Replacements in a minibinder against MazF

The target is the mRNA interferase MazF from Bacteroidota: MSYEQGDIVLVPFPFTMGTSSKPRPAIVVSNSIVNKTQDVILAQITSKPRKDLFTYILDTEKLSDSLNLASQVRCHKIFIIEKSTIFKKISKLNDEGITELKSKIFSLF

The starting binder is: MKVYEKIKTEEDVRKYLEESGGSMYALAAVVAALLKEGKKFSEENAEKMVKVALEFARKHQKKWFKDE

This is the structural model for those sequences.
Amino acid sequence: MSYEQGDIVLVPFPFTMGTSSKPRPAIVVSNSIVNKTQDVILAQITSKPRKDLFTYILDTEKLSDSLNLASQVRCHKIFIIEKSTIFKKISKLNDEGITELKSKIFSLF
Amino acid sequence: MKVYEKIKTEEDVRKYLEESGGSMYALAAVVAALLKEGKKFSEENAEKMVKVALEFARKHQKKWFKDE
Repeated sequence: MSYEQGDIVLVPFPFTMGTSSKPRPAIVVSNSIVNKTQDVILAQITSKPRKDLFTYILDTEKLSDSLNLASQVRCHKIFIIEKSTIFKKISKLNDEGITELKSKIFSLF
Repeated sequence: MKVYEKIKTEEDVRKYLEESGGSMYALAAVVAALLKEGKKFSEENAEKMVKVALEFARKHQKKWFKDE
């Protein structure tokens, strides 16, 4: 119901209305200004092993719960969803990781 | 000049996003700017800026992930 920056959630992705979609992980990057509304702002998480300028590696040591596969945040793939469509929280990136992720995002722009 | 140095008001956000032509990268840049500088704005200003960014994302984002 409530979400905080750093929460890792399962969401319906891609956003096709009336079409079944597989749940995908994403990380909440928005702060309380957004998170108090009906929406959250997310960055895509993928287990694909590509490494490039947009990669932030999710270290298991910084997660409240490990993910099934080695994963990264795609720091340029930013999107919104309504909170009501989130299936569940599955983990949380700790404060050190959130600081690193934000710094990575800042560096791109 | 970094995006966060250019974007300080609702109108700045609207202009930046409109000039992008519906770009995912432009939304990411605005979000980065709001996260970096958001506490320097009044809460009312930050909320107006966020509202514009959310409207843009809602309008455009479905096309960004078709090639996922």

All structures and effects on binding here are computed predictions, presumably reasonable guesses but not measurements.

Is predicted binding diminished in the L35A mutant? Yes, greatly, so the starting design remains the baseline, the best design so far. L35, on the binder's second helix, rests against target V29 and F106. With alanine, the complex cannot be modelled reliably, which suggests that this hydrophobic patch needs a longer side chain.

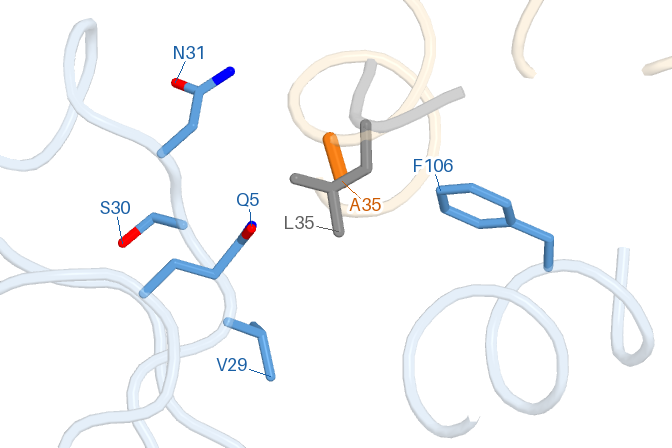
L35A is shown with the old side chain in gray, the new one in orange, and target residues, including V29 and F106, in blue. Dashes in these pictures mark polar contacts in a single prediction; the discussion ignores those that don't recur across predictions.

How would E47L change the binder's engagement with the target? Predicted engagement is essentially unchanged, and the baseline stands. This third-helix position trades a salt bridge to target K36 for hydrophobic contact with target I33, while binder E43 also loses its bridge to that lysine. The gain and losses may cancel.

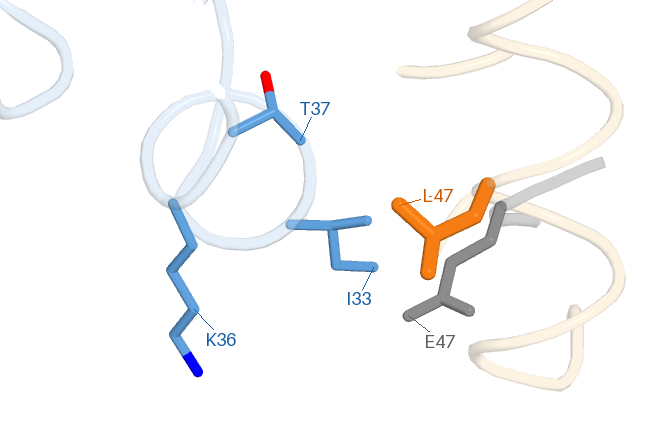
E47L is shown beside target I33, K36 and T37.

In which direction does K2E+V31A push modelled binding? Sharply downward, and neither replacement is kept. In the second helix, V31 touches target I41 and I78, whereas alanine reaches only I41. Binder L27 also loses target I78, and binder L54 loses target I41. Loop residue 2 gains firmer contact with target F109, so a loosened hydrophobic core seems the likelier cause, though neither replacement is tested alone.

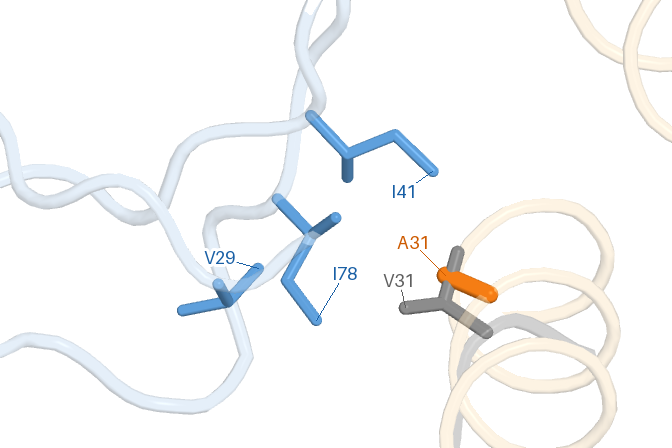
V31A is shown with target V29, I41 and I78.

Is expected binding diminished in the L27I+F65R mutant? Yes, severely, and the pair is dropped. In the baseline, second-helix L27 meets target I78, and third-helix F65 lies among target F13, F15, K77 and F79. The mutant has no dependable placement. Arginine may suit that largely aromatic patch poorly, but isoleucine's different branching could also contribute.

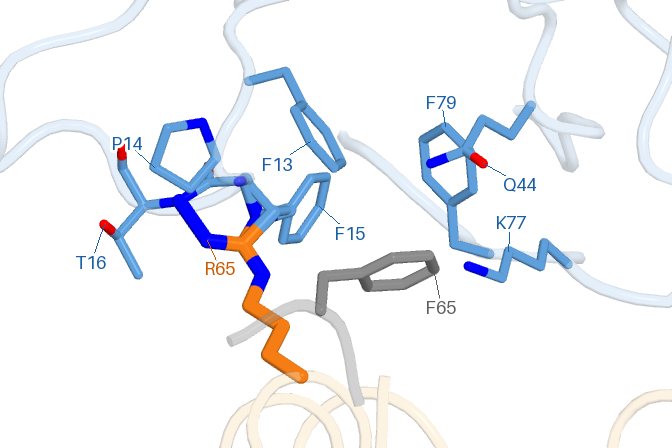
F65R is shown among target residues including F13, F15, K77 and F79.

How would Q61M change engagement? It greatly weakens predicted engagement, so glutamine stays. Q61, in the third helix, leans on target F79 and I80 and hydrogen-bonds to the I80 backbone. Methionine lacks the amide for that bond, which may be why the mutant finds no convincing bound arrangement.

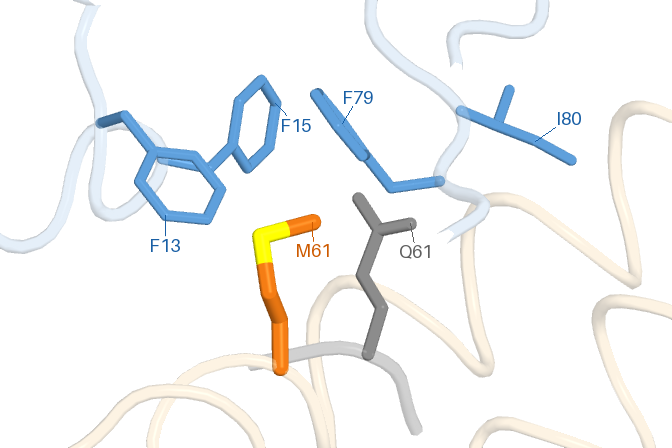
Q61M is shown near target F13, F15, F79 and I80.

In which direction does A28V push computed binding? Nowhere much; it stays put, as does the baseline. Alanine and valine at this second-helix position both contact target H76, I78 and F109. The site seems to accept extra bulk, but new contacts elsewhere, including binder Y4 with target F109, bring no clear benefit.

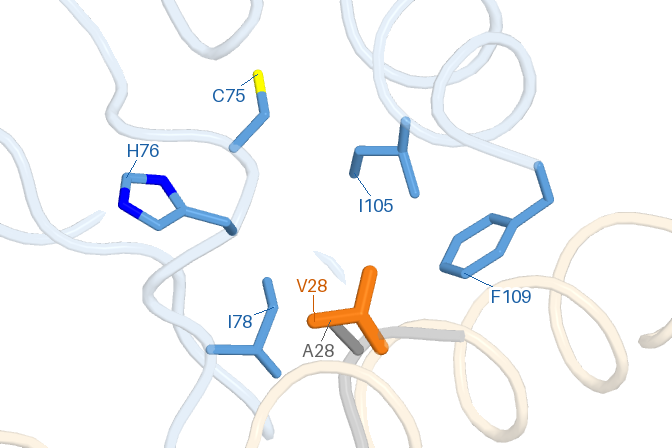
A28V is shown facing target residues including H76, I78 and F109.

Is predicted binding diminished in the E68R mutant? No, it is about the same, and the baseline holds. E68, at the binder's loop end, forms a salt bridge with target K77, while arginine finds no lasting partner. That bridge apparently adds little, as is common for exposed charge pairs.

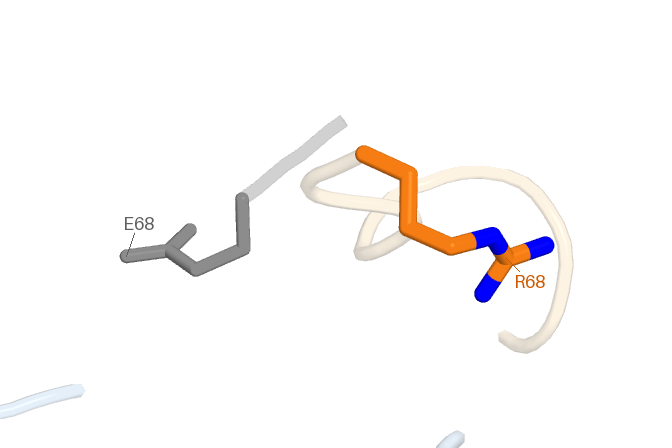
E68R is shown with the old binder overlaid on the new pose and no target residue near enough to draw.

How would M24R change engagement? It strengthens modelled engagement, and the mutant becomes the baseline. M24, in the second helix, lies against target K77, and arginine puts a positive charge near that lysine, which would normally be unfavorable. Binder K2 gains a hydrogen bond to the target S107 backbone, but the local contacts do not explain the improvement.

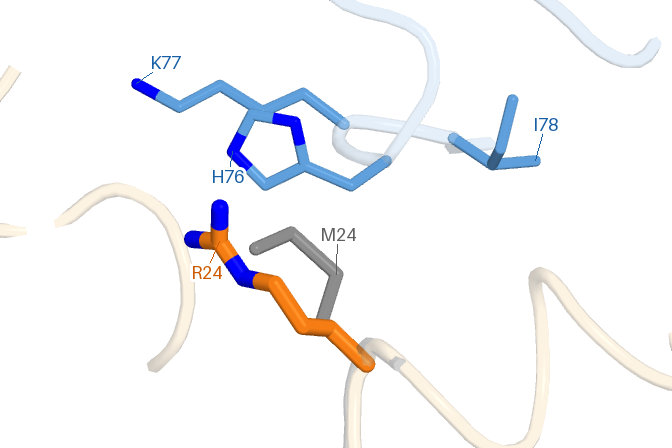
M24R is shown beside target H76, K77 and I78.

In which direction does R24Q+E68V push predicted binding? Upward, and both replacements enter the baseline. Q24 rests against target K77 without the like charge and hydrogen-bonds to the target I78 backbone. V68 gives up glutamate's contacts with target F13 and K77. The neutral amide is a plausible source of the gain, although this mutant alone cannot divide the credit.

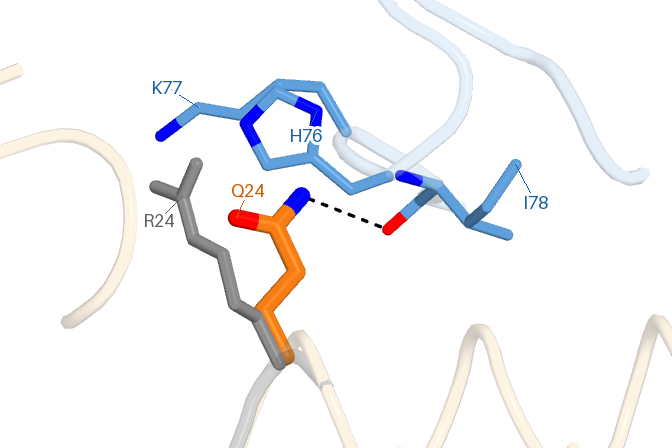
R24Q is shown with target H76, K77 and I78.

Is computed binding diminished in the A28G+F65G mutant? Yes, diminished, and neither glycine is kept. G28 loses target H76 and only grazes I78 and F109. G65 exchanges the ring's contacts with target F13, P14, F15 and F79 for a hydrogen bond from its backbone to target K77. Lost packing at either site could be responsible, as could glycine's tendency to loosen helices.

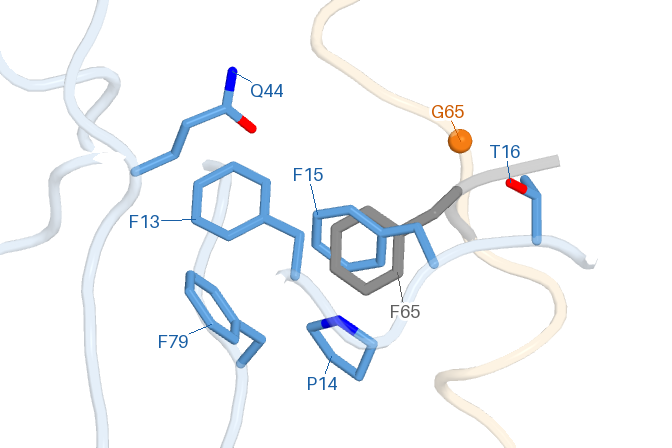
F65G is shown among target residues including F13, P14, F15 and F79.

How would A29R+L35V change engagement? It is expected to weaken engagement drastically, so the baseline stays. Second-helix A29 sits against target F109, and L35 against target V29 and F106, but the mutant's position on the target is uncertain. Arginine may crowd F109, and valine, like alanine earlier, may lack leucine's reach.

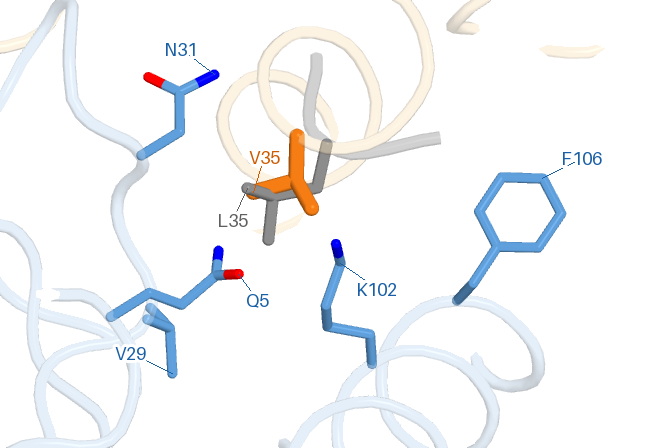
L35V is shown near target residues including V29 and F106.

In which direction does E43Q push modelled binding? Upward, and it joins the baseline. This third-helix residue loses its salt bridge to target K36 and keeps no consistent target contact. Elsewhere, binder Y4 gains contact with target F109 and a hydrogen bond to the target F106 backbone, while binder V3 loses a backbone hydrogen bond to F109. The benefit may be indirect, since nothing at position 43 accounts for it.

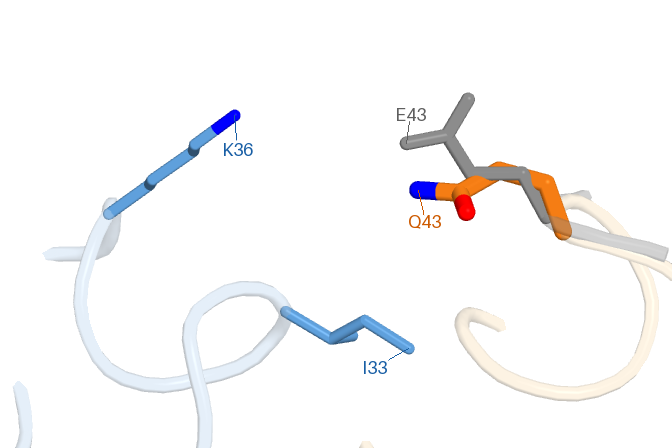
E43Q is shown beside target I33 and K36.

Is predicted binding diminished in the Q24R mutant? Yes, greatly, so glutamine remains. Arginine still touches target K77 and bonds to the I78 backbone, even adding hydrogen bonds to target Q44 and the K77 backbone, while binder F65 loses target P14. These contacts do not readily explain so large a drop. Charge alone is insufficient too, since arginine outperforms methionine in the earlier design. The result does isolate a preference for glutamine over arginine in this baseline.

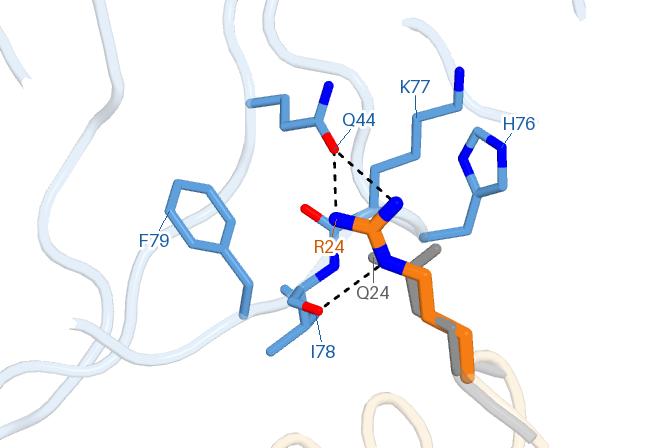
Q24R is shown with target residues including Q44, K77 and I78.

How would L27F+V68E change engagement? It leaves computed engagement roughly unchanged, and neither replacement is adopted. Where L27 meets only target I78, phenylalanine also reaches I41, F79 and I80, and E68 restores the salt bridge to target K77. However, binder V3 and Y4 lose contact with target F109, and Y4 loses its hydrogen bond to target F106, perhaps offsetting the gains.

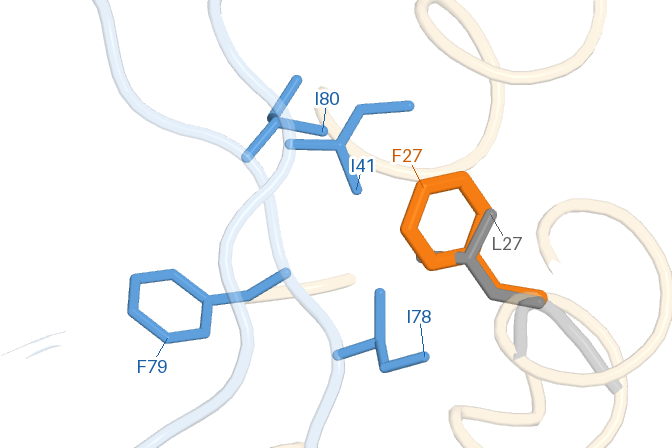
L27F is shown facing target I41, I78, F79 and I80.

In which direction does Q24E+K36Y push expected binding? Steeply downward, and the pair is discarded. E24 forms a salt bridge with target K77 but lacks glutamine's hydrogen bond to the I78 backbone. On the binder's second helix, Y36 touches target F106, as the lysine does, while binder V3 and Y4 again lose target F109. The missing hydrogen-bond donor or the bulky ring could be responsible.

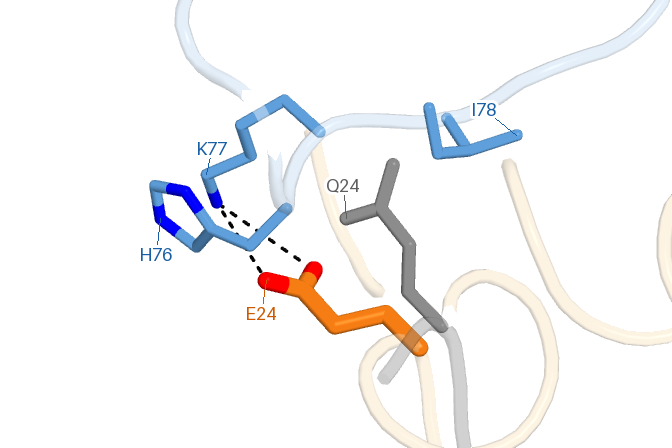
Q24E is shown beside target H76, K77 and I78.

Is modelled binding diminished in the A28L+V68E mutant? No, it is about level, and the baseline is retained. L28 keeps alanine's partners and adds target I105, while E68 only brushes target K77 where valine has no stable contact. Binder V31 loses target I78, and Y4 loses its hydrogen bond to target F106, so the extra bulk may merely redistribute contacts.

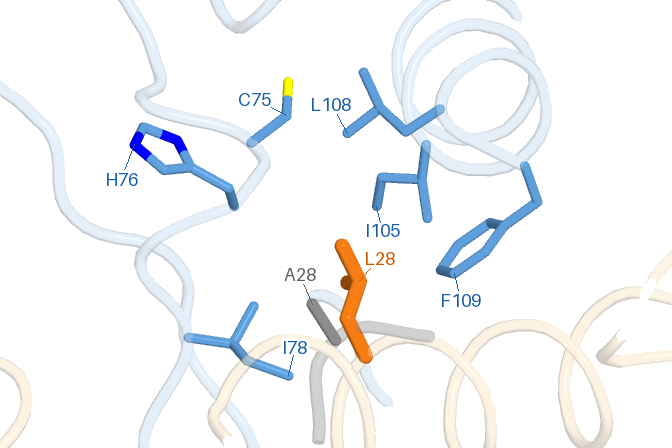
A28L is shown among target residues including H76, I78, I105 and F109.

The best design overall carries M24Q+E43Q+E68V and is predicted to bind far better than the start, with a confidently modelled interface: MKVYEKIKTEEDVRKYLEESGGSQYALAAVVAALLKEGKKFSQENAEKMVKVALEFARKHQKKWFKDV

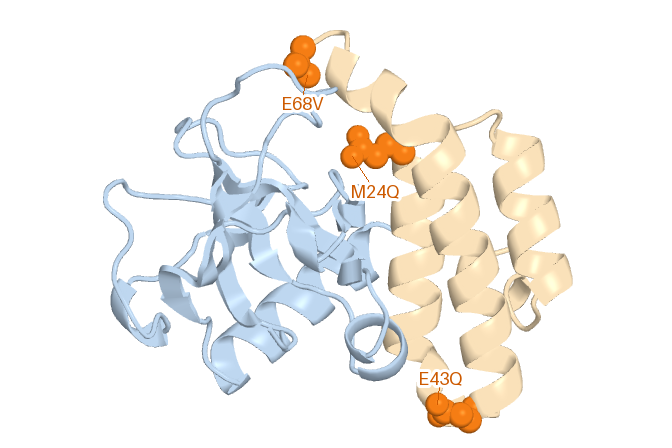
The final complex is shown with the target pale blue, the binder pale orange, and side chains that differ from the start as orange spheres.

What does this target want from a binder? The predictions favor a hydrophobic face on the second helix, with L27, A28 and V31 around target I78, A29 and A32 against target F109, and L35 on target F106. The binder's V3 and Y4 also hold F109. On the third helix, V50, L54 and A57 cover target I33, V34, I41 and I80, and R58 pairs with target D39, though these four binder positions are untested.

They also favor glutamines at binder positions 24 and 61, bonding to the backbones of target I78 and I80, glutamine over glutamate at 43, and probably an aromatic ring at 65 against target F13 and F79. They argue against alanine at 35, methionine at 61, and exchanging Q24 for arginine. On the evidence of paired replacements only, shrinking V31, putting arginine at 29 or glutamate at 24, and removing the F65 ring also look risky. Extra bulk at 27 or 28, or a salt bridge from 68, brings no clear predicted gain.